Researcher: The target is a hemagglutinin repeat-containing protein from Escherichia coli: SAGDRAALIAGNDLSLNAIDRVSSRRHANSESHQRSAGLTTITAGDSVMLSAGRDVSSQGAGIAAEENTTCRAGRDVNLLAEESVTGSSSYSKRKTVIDETVRQQGTEIASGGDTTITAGRDITAVASSVTATGNISVNAGRDVA

The starting design is a 91-residue minibinder: SDYDVDELDPYKNVFIELNKDNGDKIRLAEAYLKDGRPVFVLIVTVNGKEKIYIFKAEDGRMVVSDEIKEKIKKDGDEEALNLLKFVVKVQ

Where do they meet?

Modeller: The binder's first strand pairs with the target's backbone from G11 to N17, laying side chains against target L8, A10, L14, L16, I19 and T40. The binder's C-terminal end pairs with target L39 and T41. All structures and binding effects here are computed predictions, not experimental measurements.

Researcher: What happens with N13→Q and N19→D in that first strand?

Modeller: Binder N13 rests on target I19, while N19 makes backbone hydrogen bonds with target G11, N12 and D13. The variant is predicted to bind much more tightly and becomes the working design. Q13, one carbon longer, keeps the I19 contact and adds a hydrogen bond to the backbone of target D20. D19 retains the pairing and lies against target D13 despite their like charges. The added bond may help, but this pair doesn't separate the two contributions.

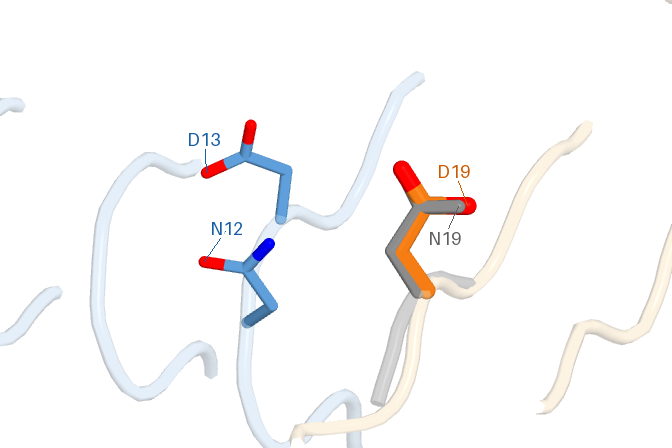
N19→D beside target N12 and D13, with the old side chain gray, the new one orange and target residues blue. Dashes in these pictures mark polar contacts in a single prediction; a bond that most other predictions lack is treated as absent in the text.

Researcher: What about I16→N?

Modeller: Binder I16 sits against target L16 and T40. Predicted affinity is much lower, so isoleucine stays. No reliable pose emerges, but a polar amide is probably a poor substitute for a hydrocarbon against leucine.

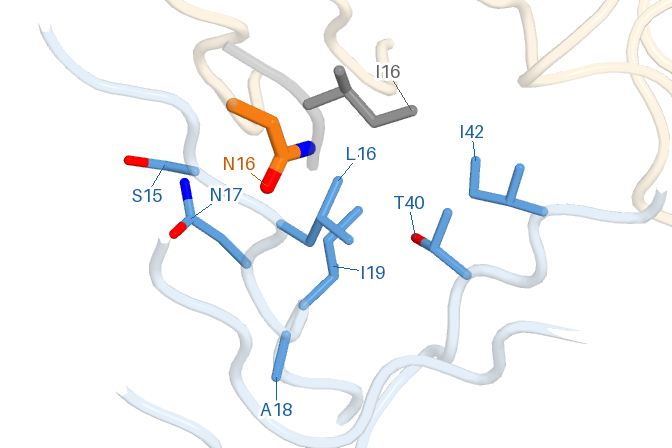
I16→N laid onto the earlier pose, near target L16, T40 and I42.

Researcher: And E17→Q with L18→I?

Modeller: Binder E17 pairs with the backbone of target S15, and L18 touches target L8 and L14. This variant ranks higher, and both changes carry forward. Q17 keeps the pairing, while I18 contacts L8, A10 and L14. Isoleucine's branched shape suits strands and may fit this nonpolar patch better, though removing the charge at 17 could also matter.

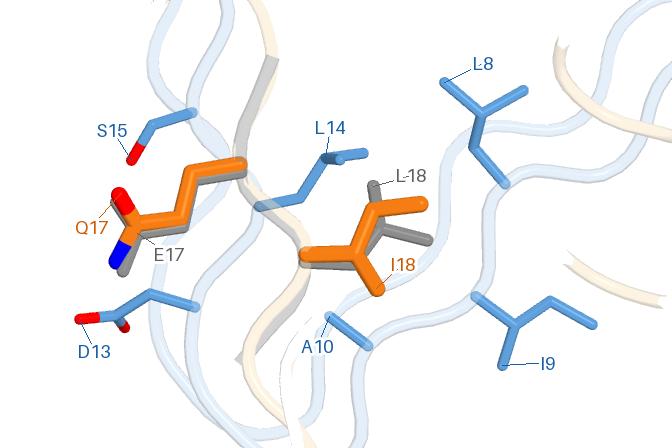
L18→I and E17→Q with target L8, A10, L14 and S15.

Researcher: What does E7→D do?

Modeller: Binder E7 lies in a loop with no lasting target contact. The change is predicted to weaken binding and is dropped. D7 makes no steady contact either, but binder I18 loses target L8, D19 its bond to target G11, and F86 its contact with target D4. Nothing at position 7 explains those distant losses.

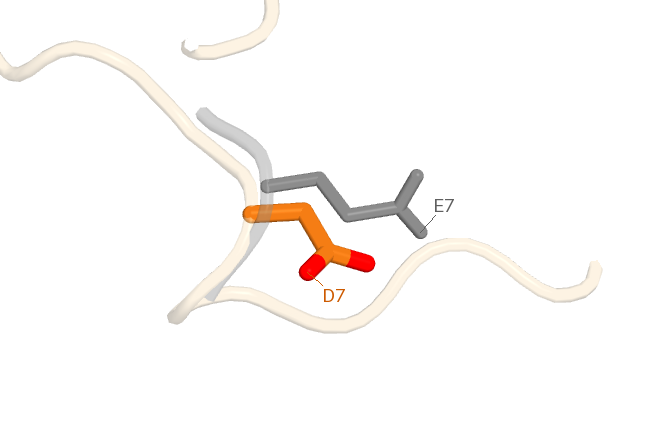
E7→D, with no target residue near enough to draw.

Researcher: How about Q13→K with D19→H?

Modeller: Binder Q13 touches target I19 and bonds to D20, while D19 pairs with target G11 through D13. The variant ranks far lower and is set aside. Its placement is uncertain. Losing the glutamine amide may contribute, as may introducing a bulky ring at 19.

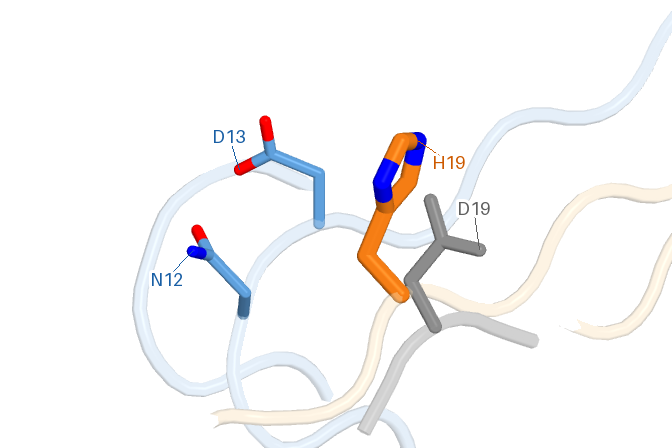
D19→H beside target N12 and D13.

Researcher: And K20→R, which keeps the charge?

Modeller: Binder K20, at the end of the first strand, only grazes target I9, G11 and N12. With arginine, the design is predicted to bind much more weakly, so lysine remains. R20 just brushes N12. The binder's C-terminal end gains backbone hydrogen bonds, while I18 loses target L8 and F86 loses target A44. These mixed shifts don't account for so large a drop.

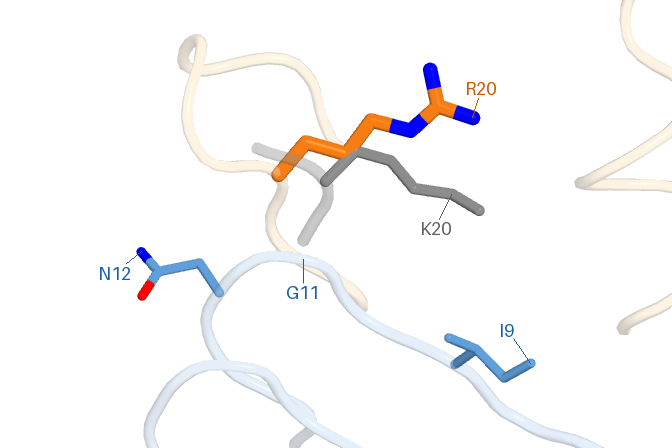
K20→R near target I9, G11 and N12.

Researcher: What comes of E30→D with F86→L?

Modeller: Binder E30, in the second strand, touches target I19 and forms a salt bridge with R21. Loop residue F86 lies against target D4, R5, A6 and A44 and pairs with the T43 backbone. Predicted affinity is lower, and neither change is kept. D30 preserves its contacts, whereas L86 touches target A6, L8 and I42, and several first-strand contacts disappear. Leucine may replace the broad aromatic ring poorly, although the shorter acid could share the blame.

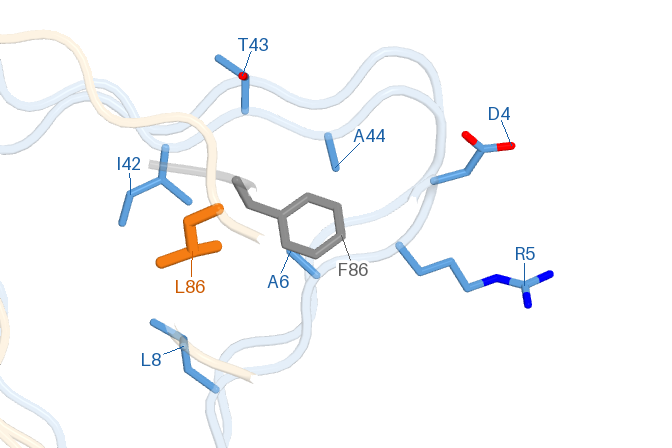
F86→L among target D4, R5, A6, L8, I42 and A44.

Researcher: What about F15→R and Q17→L?

Modeller: Binder F15 pairs with target N17 and covers I19 and T40, while Q17 pairs with target S15. Together the changes are predicted to weaken binding greatly, so both are discarded. There is no dependable pose. A charged side chain plausibly suits the I19 surface less well than a phenyl ring, but the leucine's effect is unresolved.

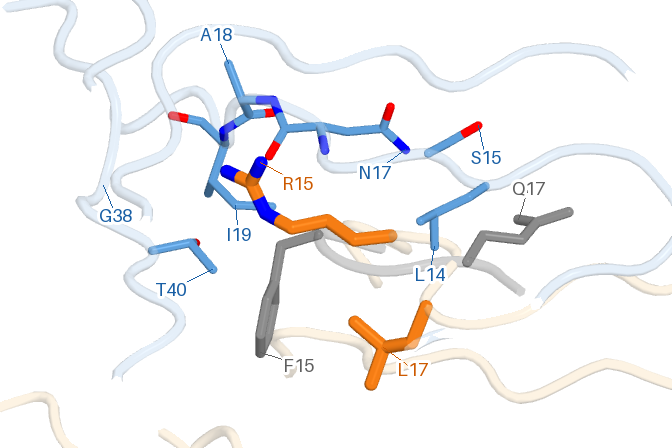
F15→R and Q17→L laid onto the earlier pose, near target S15, N17, I19 and T40.

Researcher: And D19→S with V90→A?

Modeller: Binder D19 lies against target D13 and pairs with that stretch, and V90, in the fifth strand, has a backbone hydrogen bond to target R21. This variant ranks much lower, leaving the working design unchanged. It cannot be placed with confidence. Both side chains shrink, which might remove support around those backbone bonds.

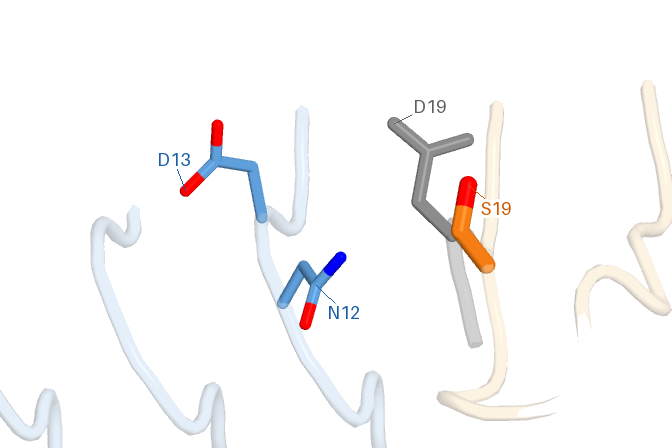
D19→S next to target N12 and D13.

Researcher: How do Q17→M and Q91→E fare?

Modeller: Binder Q17 pairs with target S15, and the terminal Q91 hardly reaches target R21. Predicted affinity is far lower, so both glutamines stay. No trustworthy pose shows whether the new acid reaches R21, and the contacts leave the loss unexplained.

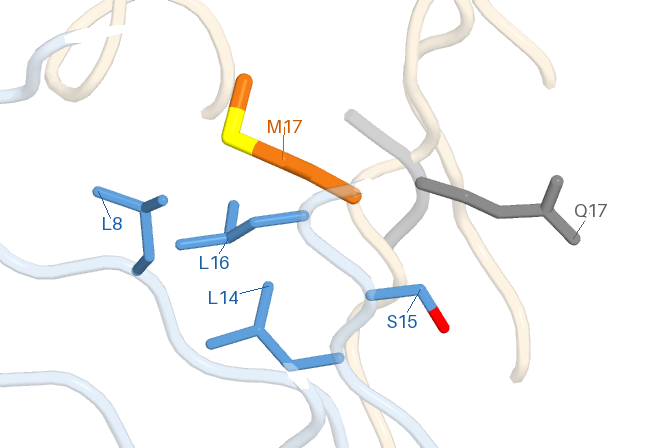
Q17→M laid onto the earlier pose, near target L14, S15 and L16.

Researcher: What does Q13→S do alone?

Modeller: Binder Q13 rests on target I19 and bonds to the D20 backbone. The serine variant is predicted to bind much more weakly and is dropped. S13 only skims both residues, and binder K89 loses a hydrogen bond to target T40. Serine is polar too, so this suggests that glutamine's reach matters.

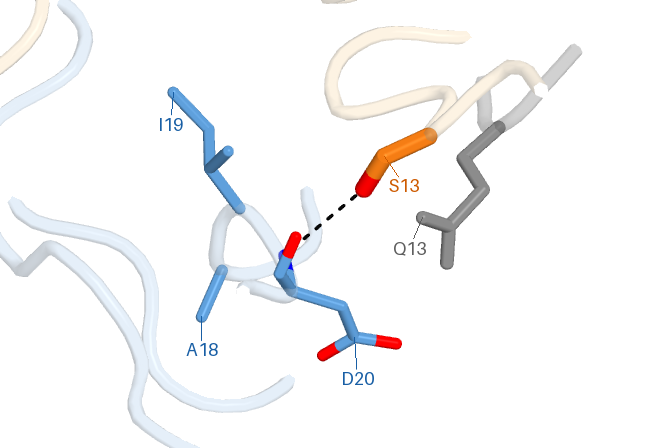
Q13→S beside target A18, I19 and D20.

Researcher: What about reversing a charge with E30→R?

Modeller: Binder E30 has its salt bridge to target R21 and its contact with I19. The reversal is predicted to strengthen binding, and R30 joins the working design. It sits near the like-charged R21, and the pose shifts. Binder E79 now touches target I9, and F86 gains target A7 and L8, while some first-strand contacts go. The benefit may come from that repositioning, since the local charges alone would suggest the opposite.

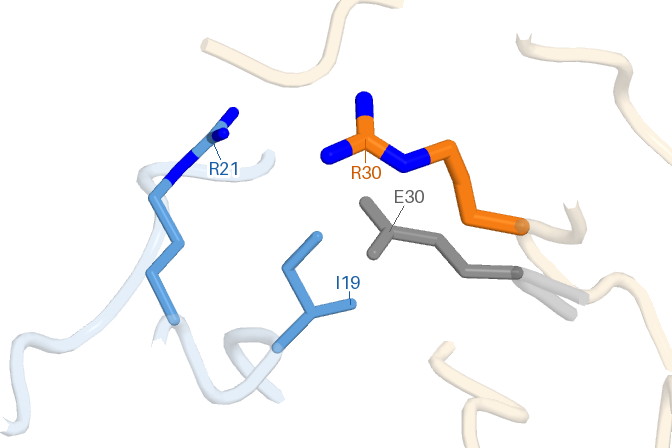
E30→R near target I19 and R21.

Researcher: And F15→L with L84→T?

Modeller: Binder F15 covers target I19 and T40 and pairs with N17, whereas L84, in the second helix, has no steady target contact. The pair ranks far lower and is not kept. Without a reliable pose, I can only infer that leucine covers less of the target, or that threonine, a poor helix former, unsettles the binder.

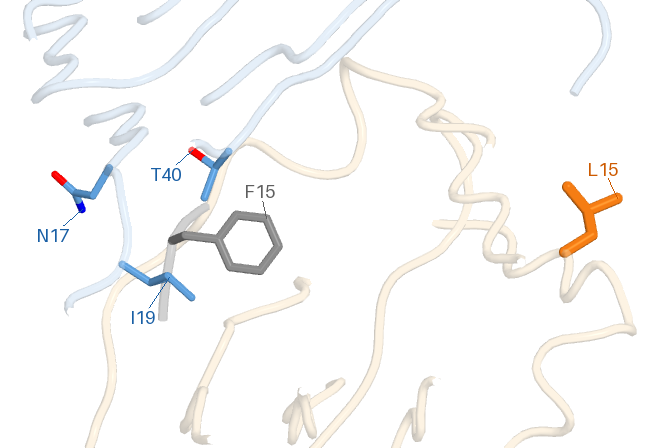
F15→L laid onto the earlier pose, by target N17, I19 and T40.

Researcher: What happens with E79→D and V88→R?

Modeller: Binder E79, in the second helix, touches target I9 and bonds to its backbone. V88 only brushes target T41 and I42. Predicted affinity is much lower, so the working design stands. D79 has no lasting contact, while R88 touches target S1 and T43 and pairs with T41. Binder F86 loses target A7, L8 and I42. The shorter acid may fall short of I9, or arginine may displace the nearby ring.

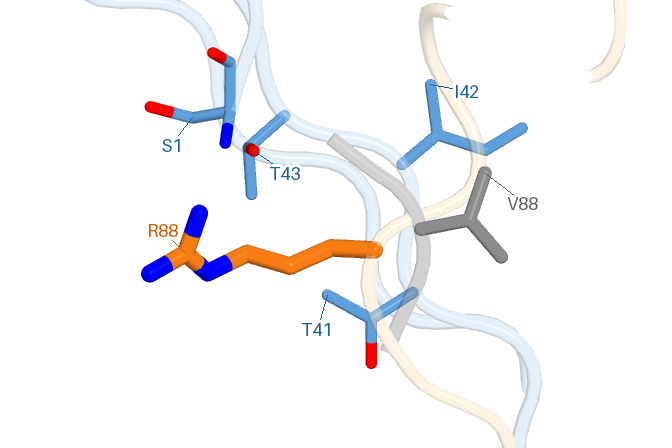
V88→R with target S1, T41, I42 and T43.

Researcher: How about K20→T?

Modeller: Binder K20 now grazes only target G11 and N12. Threonine is predicted to weaken binding, so lysine stays again. T20 makes the same faint contacts, and binder E79 no longer rests on target I9. Why lysine outranks both arginine and threonine isn't evident from its contacts.

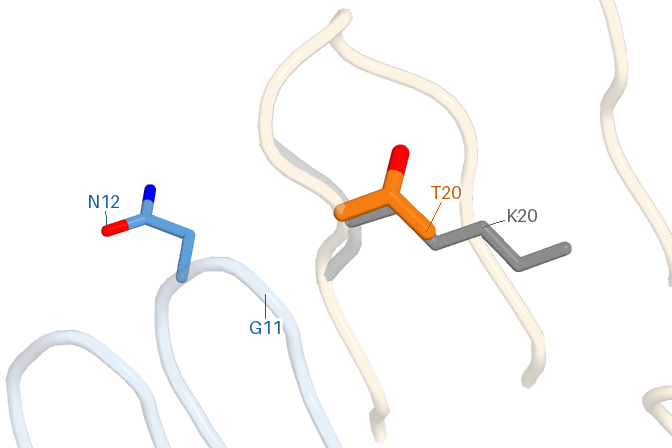
K20→T near target G11 and N12.

Researcher: And D19→F with F86→I?

Modeller: Binder D19 pairs with target N12 and D13, and F86 nestles among target A6, A7, L8, I42 and V48. This variant is predicted to bind far more weakly and is discarded. Its pose is unresolved. It puts a ring beside polar residues and removes one from a nonpolar patch, and either could be costly.

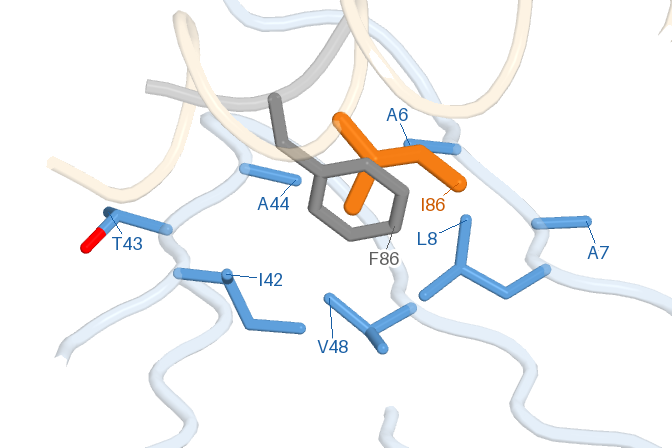
F86→I laid onto the earlier pose, among target A6, A7, L8, I42 and V48.

Researcher: What about R30→E with E79→K?

Modeller: Binder R30 is near target R21, and E79 bonds to the backbone of target I9. The variant ranks much lower, so neither change carries forward. The pose shifts and E30 regains its salt bridge, but K79 has no steady contact. This fits the earlier preference against glutamate at 30, and losing the I9 bond may add to the cost.

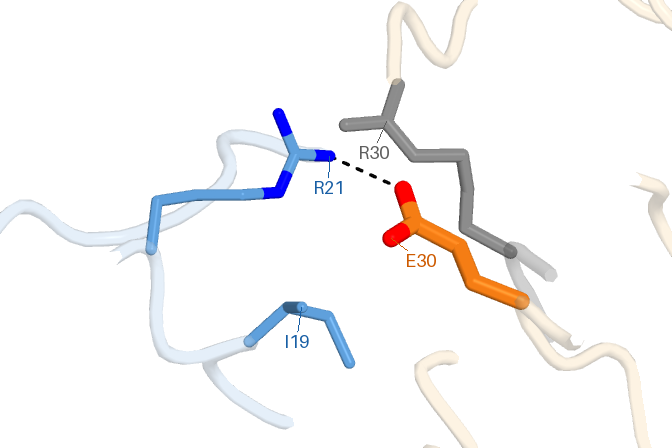
R30→E beside target I19 and R21.

Researcher: How do I16→M and D19→N fare?

Modeller: Binder I16 touches target L16, while D19 pairs with target N12 and D13. These changes are predicted to weaken binding sharply, and both are dropped. No clear pose emerges. Flexible methionine may support the strand less well than isoleucine, or aspartate may contribute something its amide cannot.

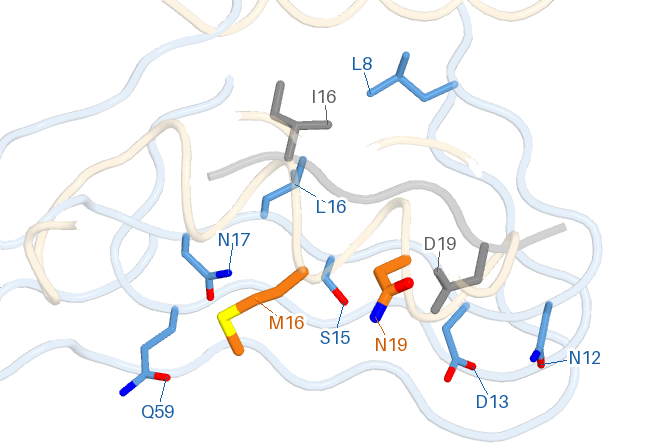
D19→N and I16→M laid onto the earlier pose, near target N12, D13 and L16.

Researcher: And R30→M with K89→E?

Modeller: Binder R30 sits close to the positive target R21, and K89 pairs with the backbone of target T41. Predicted affinity is higher, and this becomes the working design. M30 lies against target I19 and E89 keeps the pairing, although binder E79 stops resting on target I9. Trading charge repulsion for nonpolar contact is a plausible reason, but the reversal at 89 may contribute too.

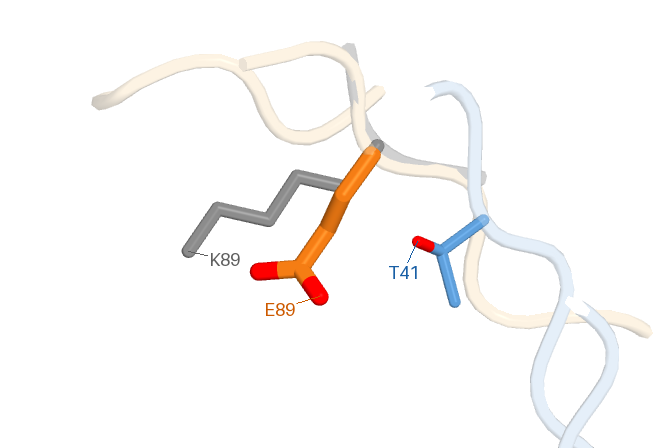
K89→E beside target T41.

Researcher: Which design ranks highest overall?

Modeller: That one, which carries N13→Q, E17→Q, L18→I, N19→D, E30→M and K89→E. Its interface is modelled with confidence, and it is predicted to bind much more tightly than the start: SDYDVDELDPYKQVFIQIDKDNGDKIRLAMAYLKDGRPVFVLIVTVNGKEKIYIFKAEDGRMVVSDEIKEKIKKDGDEEALNLLKFVVEVQ

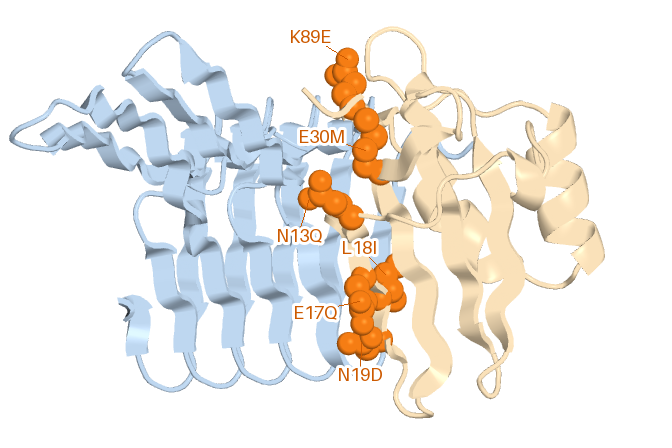
The whole final complex, with the target pale blue, the binder pale orange and side chains that differ from the start as orange spheres.

Researcher: So what does this target want from a binder?

Modeller: The predictions favor backbone pairing along two target strands: binder positions 15, 17 and 19 with the stretch from G11 to N17, and positions 87, 89 and 91 with T43, T41 and L39.

For side chains, single changes support a long hydrogen-bonding glutamine at 13, nonpolar isoleucine at 16 against target L16, and, for unclear reasons, lysine at 20 and glutamate at 7. Paired changes point less firmly to aromatic rings at 15, over target I19 and T40, and at 86, in the patch around target L8 and I42. The same caution applies to binder Q17, I18, D19, M30 and E89.

The predictions argue against shortening 13, making 16 polar, or keeping an acid at 30 just for its salt bridge. Charge pairing alone is a poor guide here, and the favored design combines strand pairing with close nonpolar contact, especially around target I19.